# Side-chain swaps in a minibinder against an XRE family regulator

The target is an XRE family transcriptional regulator from Actinomycetes, or possibly one domain of it: MSSEKKTQTMKPATAAQKLGILLEAAPEEFQNSAISRTDLAELEENPPAWLVDLRANGPHPKQVVAAKLGVSISGLARGEMTESLTTAEISALLQQPPAWLVTERATQHEVREEQIRVKDRDAERARKAAHVARQAAQIEGKPVKEKPRGKNRR

The starting design is a 73-residue helical minibinder: SLQERITRWTEEVFRKYRNDPEFDYYKFASLFQKAFPLPGDDDGTASEEELNELFDLINEAWLYYERLLKKYQ

A model of the two together, with the target as the first chain:
Amino acid sequence: MSSEKKTQTMKPATAAQKLGILLEAAPEEFQNSAISRTDLAELEENPPAWLVDLRANGPHPKQVVAAKLGVSISGLARGEMTESLTTAEISALLQQPPAWLVTERATQHEVREEQIRVKDRDAERARKAAHVARQAAQIEGKPVKEKPRGKNRR
Amino acid sequence: SLQERITRWTEEVFRKYRNDPEFDYYKFASLFQKAFPLPGDDDGTASEEELNELFDLINEAWLYYERLLKKYQ
């Protein structure tokens, strides 16, 4: 099995981030060795027991903490939650959320609802404009075509 | 736009995996990285900052996936 031609490797910190684990909680062999993209894929496909345990229990890195709390990574920084957390600590926060967490979770929900609302509003405007144009053309006895005044740039 | 592609991709993943009890955040994140790879990911040159930005996108898409699960149980 020496047919691997070019081995593109990544730093252990990068691999840990992509796996969603905290580097310093991983085995020392993992911490000290660059791994290939193929090795990373093997870890994902057949996770060893240490990886399964870290993913289940933590301590978790910030991107995983953010995901589990339902906030952005910047939201964690605003709440001064810059340290790793275990699954038990995350669960405790969700059971009794502090004020900053309530605010940040609501912010993420509102950002998504705003995106949906803008999309729906634009679609409704387009339908109304088409209806008004058809209605105006029927009153005047003209087909709906182009708007003469709207041809020129100002 | 990228956001529209991510949204549609997330809906496709939801349709495929919604009844799989083994499907979790980590499998979602792995699939996302394959569907939306970072420039330089193939040669391992992606920076920590680029990876953070990638995970912000992953996490937003995952929140949408979770909302779909809640809505269509």
């Amino acid at each position: 099995m020496s047919s691997e031609k070019k081995t593109q490797t990544m730093k252990p910190a990068t691999a840990a981030q992509k796996l969603g684990i905290l580097l310093e909680a991983a085995p020392e062999e993992f911490q000290n060795s660059a791994i290939s993209r193929t090795d990373l894929a093997e870890l994902e496909e057949n996770p060893p027991a240490w990886l399964v345990d870290l993913r289940a229990n933590g301590p978790h890195p910030k991107q995983v903490v953010a995901a589990k709390l339902g906030v952005s990574i910047s939201g964690l920084a605003r709440g001064e939650m810059t340290e790793s957390l275990t699954t038990a600590e995350i669960s405790a926060l969700l059971q009794q959320p502090p004020a900053w967490l309530v605010t940040e979770r609501a912010t993420q929900h509102e950002v998504r609802e705003e995106q949906i609302r803008v999309k729906d509003r634009d679609a409704e405007r387009a339908r109304k404009a088409a209806h008004v144009a058809r209605q105006a053309a029927q009153i005047e006895g003209k087909p709906v075509k182009e708007k003469p005044r709207g041809k020129n740039r100002r | 736009s990228l956001q529209e592609r991510i949204t549609r991709w997330t809906e496709e993943v939801f349709r495929k995996y919604r009844n799989d009890p083994e499907f979790d955040y980590y499998k979602f994140a792995s699939l996302f990285q394959k569907a939306f790879p970072l420039p330089g990911d193939d040669d391992g040159t992606a920076s920590e900052e680029e990876l953070n930005e990638l995970f912000d996108l992953i996490n937003e898409a995952w929140l949408y996936y979770e909302r779909l699960l809640k809505k269509y149980q």

The site on the target is mostly helical. It includes a basic patch at K18 and R37, a surface formed by G20, R55 and V64, and a stretch from K62 to I73 rich in small side chains, with the helix carrying R112 alongside. The binder meets it with helix 2, helix 3 and the loop between them.

All structures and outcomes here are computed, so every statement about binding is a prediction and none is a measurement. Each step makes its swaps on the current lead, the best design so far, and is compared with it.

## 1. Y25K/D41P/N52D/L63N

In the starting binder, Y25 rests on target A67, D41 forms a salt bridge with target K18, N52 hydrogen-bonds to target Q17, and L63 covers target G70. The variant ranks lower, so the start remains the current lead.

The binder shifts. P41 meets target Q17 and D52 pairs with target K62, but N63 has no stable partner and K25 sits near target K68. Charge repulsion and lost nonpolar contact may both contribute.

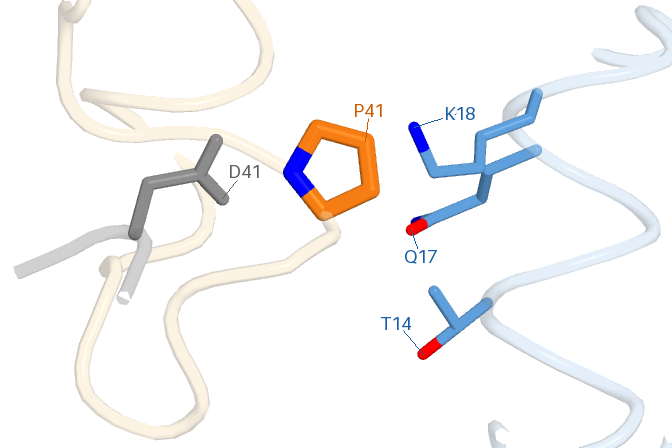
D41P near target T14, Q17 and K18, with the old binder laid onto the new pose; the old side chain is gray, the new one orange and target residues blue. In every panel, a dashed line is a polar contact in that particular model; the text counts only contacts that most of the models share.

## 2. E4Y/F14Y/L51R/L63F

Binder E4 and F14, on helix 1, make no lasting contact. On helix 3, L51 lies against target T14 and Q17, and L63 against target G70. This set is predicted to be advantageous and becomes the current lead.

F63 spreads across target A67, G70, Q108 and R112, while R51 stays on target Q17 and neither tyrosine engages. A broad ring covering small residues is a plausible source of the gain, though it is not tested alone.

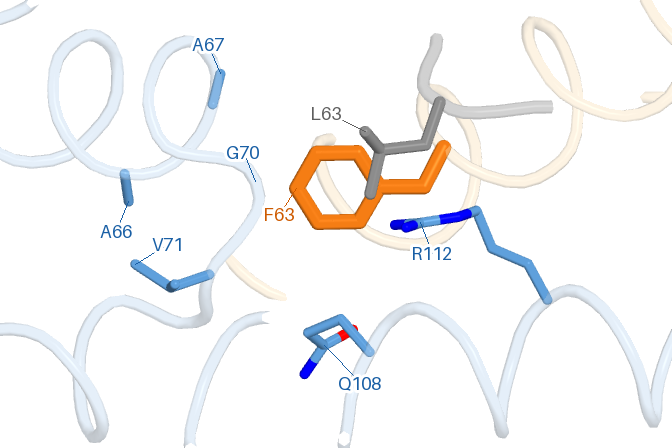
L63F among target A67, G70, Q108 and R112.

## 3. Y26T/N59Y

Binder Y26, on helix 2, lies against target G20 and R55 and hydrogen-bonds to the latter's backbone. Binder N59 bonds to the backbone of target Q63 and touches target A67. The pair ranks far lower and is dropped.

In a shifted pose, T26 keeps its neighbours without the hydrogen bond, and Y59 reaches target V71 and R112. Removing a ring in one place and adding one in another probably upsets how the helices sit.

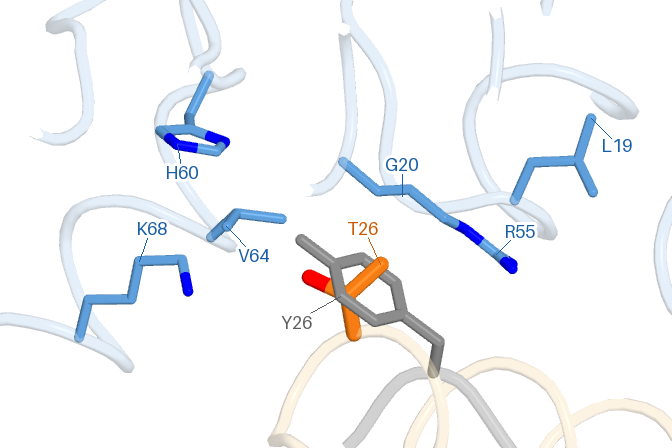
Y26T beside target G20, R55 and V64.

## 4. N52L/F55Q

On helix 3, binder N52 hydrogen-bonds to target K62 and touches target I73, while F55 lies against target Q17 and Q63. The swaps are predicted to be tolerated, leaving the rank about level and the current lead in place.

Q55 keeps both of the ring's neighbours, and L52 only grazes target I73. Apparently neither that ring nor the asparagine's hydrogen bond is essential.

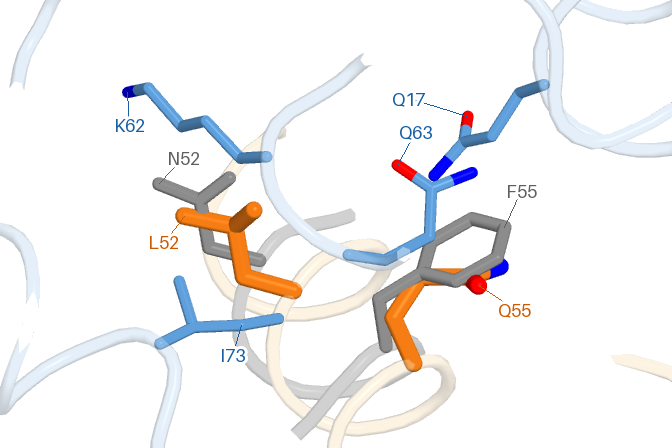
F55Q and N52L with target Q17, K62, Q63 and I73.

## 5. D41E/D43R

In the binder's loop, D41 pairs with target K18 and makes a backbone hydrogen bond to target T14, while D43 just brushes target K11. The change is predicted to be severely damaging and is not kept.

The variant cannot be placed reliably, so there are no new contacts to interpret. An arginine near the target's basic patch may be unfavourable, and the longer acid may fit poorly.

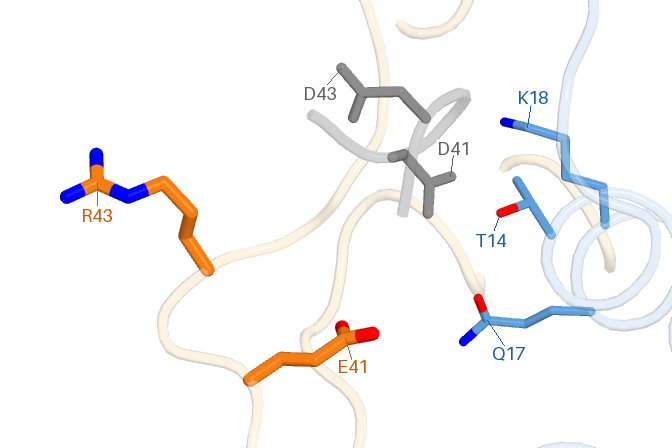
D41E and D43R laid onto the earlier design's pose, near target T14, Q17 and K18.

## 6. Y26E/D41E

These swaps replace the binder ring lying on target G20 and R55 and lengthen the acid paired with target K18. The result ranks far lower, and the current lead stands.

Again no dependable pose emerges. The shared D41E falls under suspicion, but exchanging an aromatic ring for a charge at position 26 could be costly in itself.

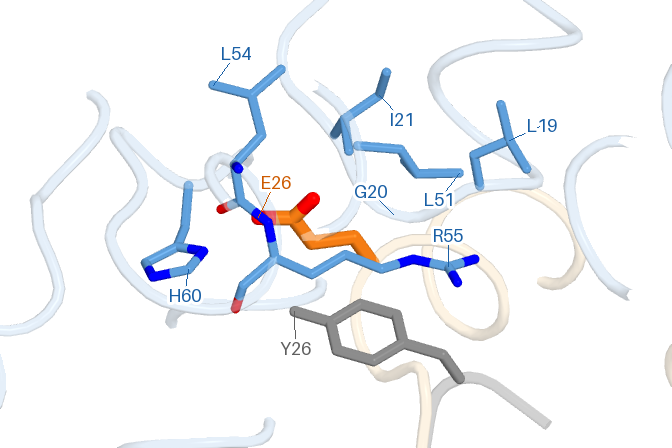
Y26E laid onto the earlier design's pose, near target L19, G20, R55 and H60.

## 7. Y26D/Y64H

Binder Y26 sits on target G20 and R55, and Y64, late in helix 3, leans on target Q115 and I116. The predicted damage is large, and both swaps are discarded.

D26 makes a salt bridge with target R55, while H64 loses steady contact. The new charge pair evidently cannot offset what is lost, most likely packing by one or both rings.

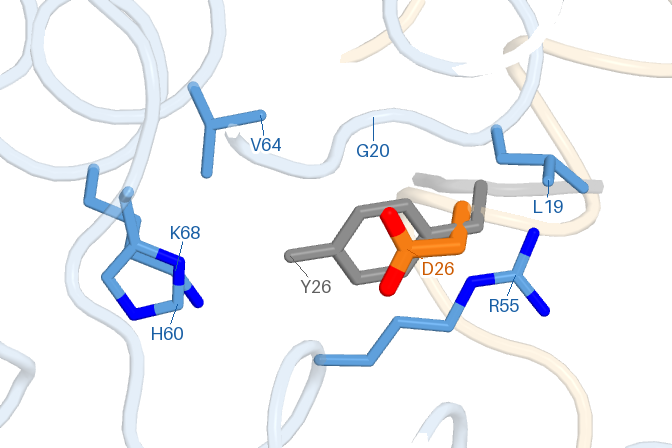
Y26D with target G20, R55 and V64.

## 8. Y26L/R51N

Binder Y26 again starts against target G20 and R55, and R51 lies along target Q17. This variant ranks much lower than the current lead and is set aside.

L26 touches target G20, R55 and V64, and N51 adds a hydrogen bond to target K18. However, the pose moves and binder D56 loses target S72 and I73. Hydrophobicity alone may be insufficient at position 26, although N51 could share the blame.

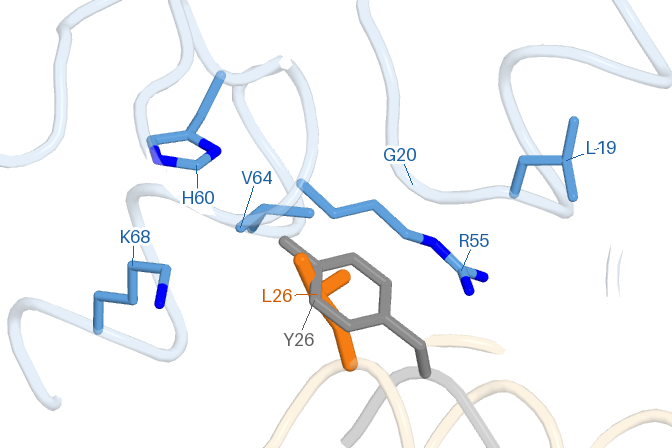
Y26L against target G20, R55 and V64.

## 9. E11R/Y25L/D42S/Y72F

Binder E11 touches target K119, Y25 rests on target A67, and Y72 hydrogen-bonds to target D120. In the loop, D42 contacts target M10 and forms salt bridges with target K18 and R37. The combination is predicted to be damaging and goes no further.

S42 offers just a hydrogen bond to target R37, L25 scarcely reaches target A67, and R11 and F72 disengage. Losing the acid at the basic patch is one reasonable explanation among several.

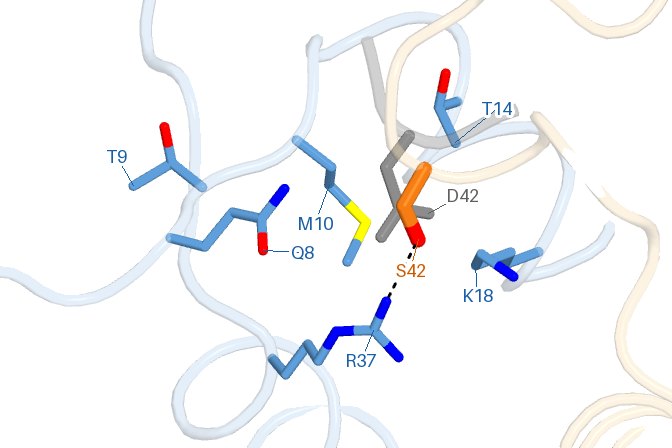
D42S near target M10, K18 and R37.

## 10. D42E/R67Y

Binder D42 bridges target K18 and R37, while R67 lies against target R112 and I116 and pairs with target E113. The variant ranks higher, and both swaps are carried forward.

E42 keeps the salt bridge to target R37 and packs against target M10, K18 and R37. Y67 settles on target I116. The longer acid may add contact while preserving charge, and the tyrosine may relieve repulsion near target R112.

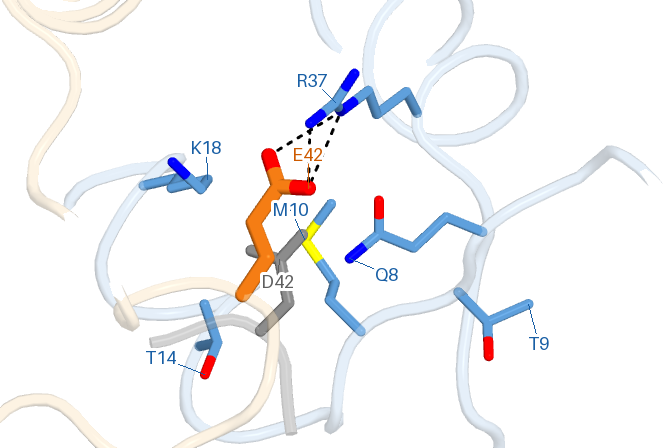
D42E near target M10, K18 and R37.

## 11. Y14F/D41F

Binder Y14 has no regular partner on the target. D41 holds its salt bridge to target K18 and its backbone hydrogen bond to target T14. The swaps are predicted to be advantageous, and this design takes over as the current lead.

F41 lies across target T14, Q17 and K18, while F14, the starting residue restored, stays out of contact. The ring at 41 probably covers the nonpolar portions of those polar side chains, with neighbouring E42 still supplying negative charge.

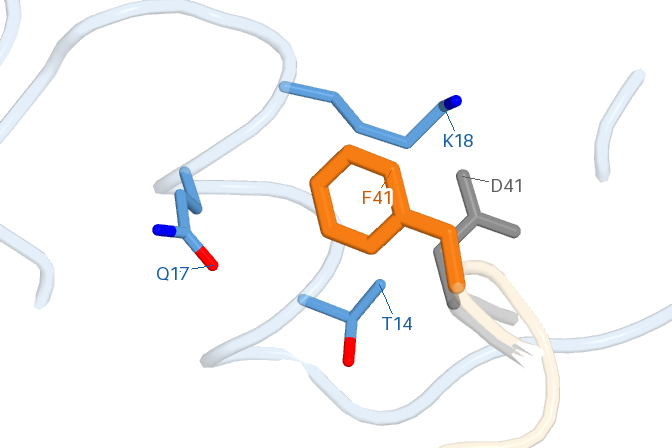
D41F against target T14, Q17 and K18.

## 12. R51H/N52Y/F55Y/Y67I

Along binder helix 3, R51 hydrogen-bonds to target Q17 and N52 to target K62. F55 contacts target Q17 and Q63, and Y67 now contacts target R112 and I116. Together the swaps rank far lower, and none is retained.

H51 hardly reaches target Q17, I67 loses target I116, and Y55 bonds to the backbone of target Q17. Y52 lies on target K62 and I73, and binder E48 loses its salt bridge to that lysine. Small losses may accumulate, but the contacts identify no single cause.

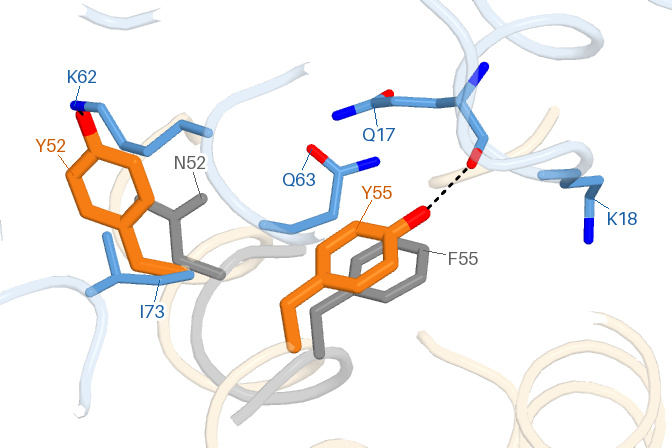
F55Y and N52Y with target Q17, K62, Q63 and I73.

## 13. Y26F/N52Y

Binder Y26 covers target G20, R55 and V64 and bonds to the backbone of target R55, while N52 contacts target K62 and I73. The pair is predicted to be tolerated, without displacing the current lead.

F26 keeps the packing and gives up the hydrogen bond, suggesting that the ring matters more than the hydroxyl. Y52 rests on target I73, and its acceptance here makes it an unlikely sole cause of the drop in step 12.

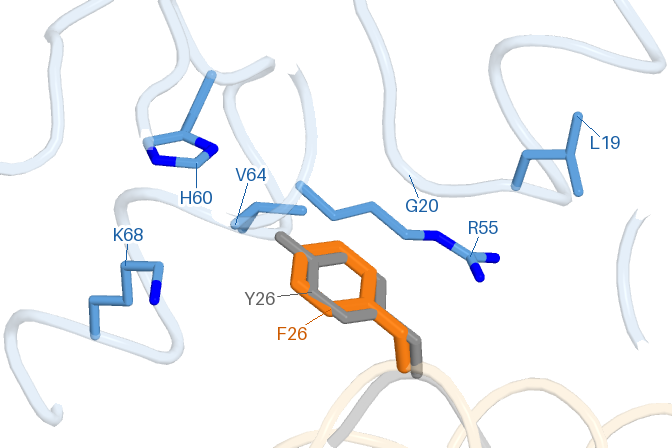
Y26F against target G20, R55 and V64.

## 14. Q3R/S30D

Binder Q3, on helix 1, touches target Q115, and S30, on helix 2, skims target E44. The rank is essentially unchanged, so the current lead stays.

R3 has no persistent contact, and D30 lies against target E44 despite their like charges. Both positions seem peripheral enough to absorb these changes.

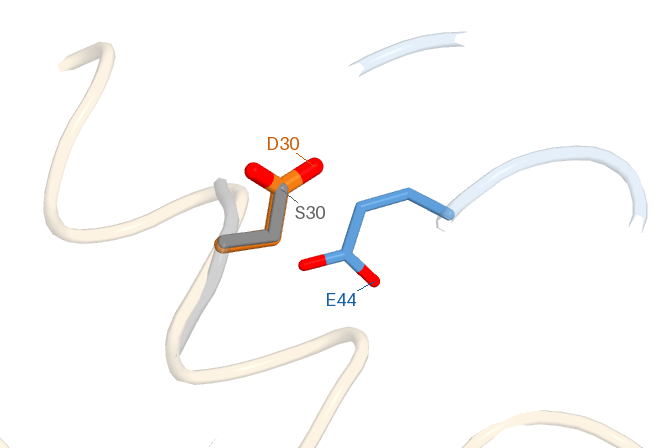
S30D beside target E44.

## 15. F41L/E42D

In the binder's loop, F41 covers target T14, Q17 and K18, while E42 packs against target M10 and K18 and pairs with target K18 and R37. The variant ranks about level and is not adopted.

L41 touches only target K18, and D42 retains the salt bridges. A hydrophobic residue followed by an acid appears sufficient, which cautions against crediting step 10 to glutamate's length.

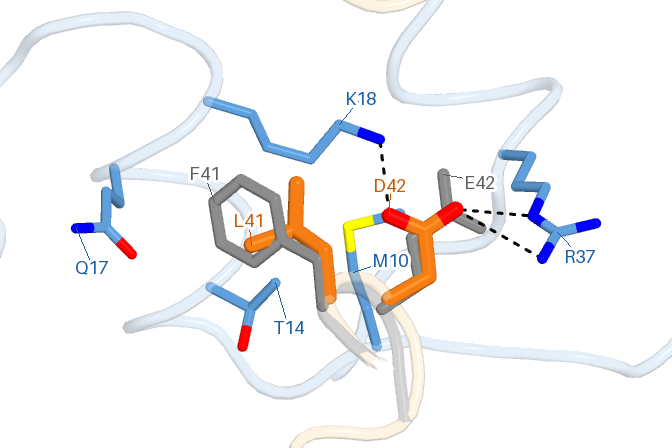
E42D and F41L with target M10, T14, Q17, K18 and R37.

## 16. R51T/N52F

Binder R51 hydrogen-bonds to target Q17, and N52 bonds to target K62 beside target I73. These swaps are predicted to be tolerated, and the current lead is unchanged.

T51 preserves the hydrogen bond to target Q17, and F52 leans on target I73. Binder E48 loses its salt bridge with target K62 at no evident cost, so that pairing is probably dispensable.

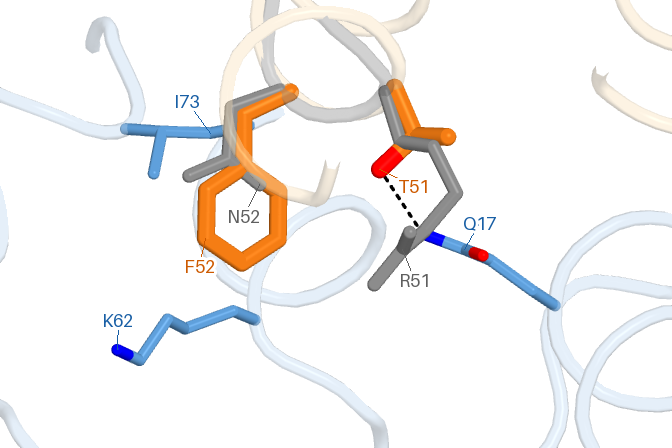
N52F and R51T with target Q17, K62 and I73.

## 17. F63Q/Y67E

Binder F63 covers target A67 and G70, and Y67 lies on target R112 and I116. The variant ranks roughly alongside the current lead, which is retained.

Both new side chains engage target R112, Q63 through a hydrogen bond and E67 through a salt bridge. These polar interactions may compensate for the lost aromatic packing.

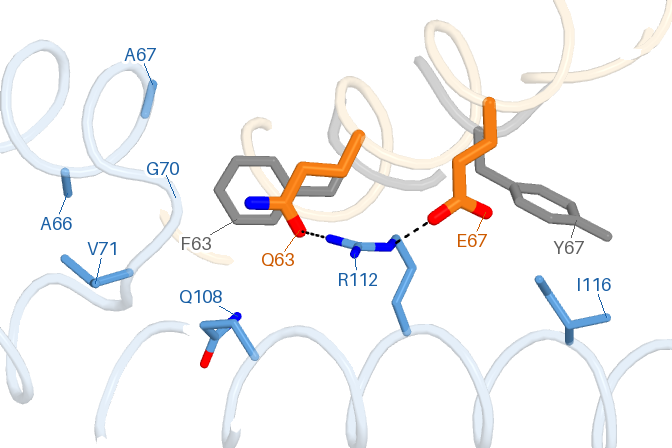
F63Q and Y67E with target A67, G70, R112 and I116.

## 18. Y17H/N52D

Binder Y17, on helix 1, makes no consistent contact, while N52 meets target K62 and I73. The change is predicted to be neutral and is not carried forward.

H17 remains unengaged, and D52 forms a salt bridge with target K62 while still touching target I73. Position 52 appears to accept very different chemistries.

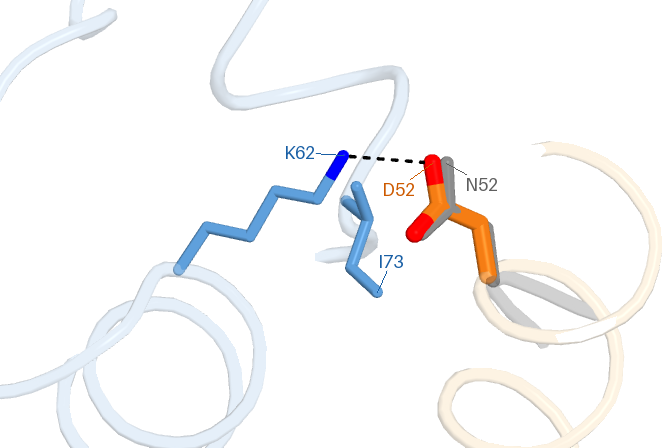
N52D beside target K62 and I73.

## What this target wants from a binder

The best design overall comes from step 11. It ranks far higher than the start, has a confidently predicted interface and carries E4Y/D41F/D42E/L51R/L63F/R67Y: SLQYRITRWTEEVFRKYRNDPEFDYYKFASLFQKAFPLPGFEDGTASEEERNELFDLINEAWFYYEYLLKKYQ

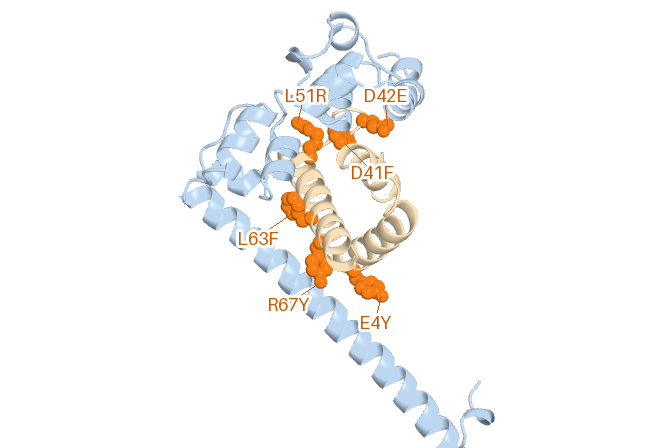
The final complex, with the target pale blue, the binder pale orange and side chains that differ from the start as orange spheres.

Because the swaps always come in groups, individual preferences are inferences. The predictions favor an aromatic ring at binder position 26, either tyrosine or phenylalanine, against target G20, R55 and V64. In the loop, they favor a hydrophobic residue at 41 over target K18, followed by either acid at 42 to pair with target K18 and R37.

Helix 3 supplies much of the remaining interface. Binder D56 and N59 hydrogen-bond to the target backbone at I73 and Q63, respectively, and Y64 rests on target I116, though none is tested alone. Binder positions 63 and 67 can be aromatic or can offer polar partners to target R112. Position 55 accepts phenylalanine or glutamine, 51 accepts arginine or threonine, and 52 is permissive.

The predictions argue against non-aromatic residues at binder position 26, glutamate at 41 and removal of the acid at 42. Replacing binder Y25, N59 or Y64 also appears only in lower-ranking variants, so keeping them is the safer choice.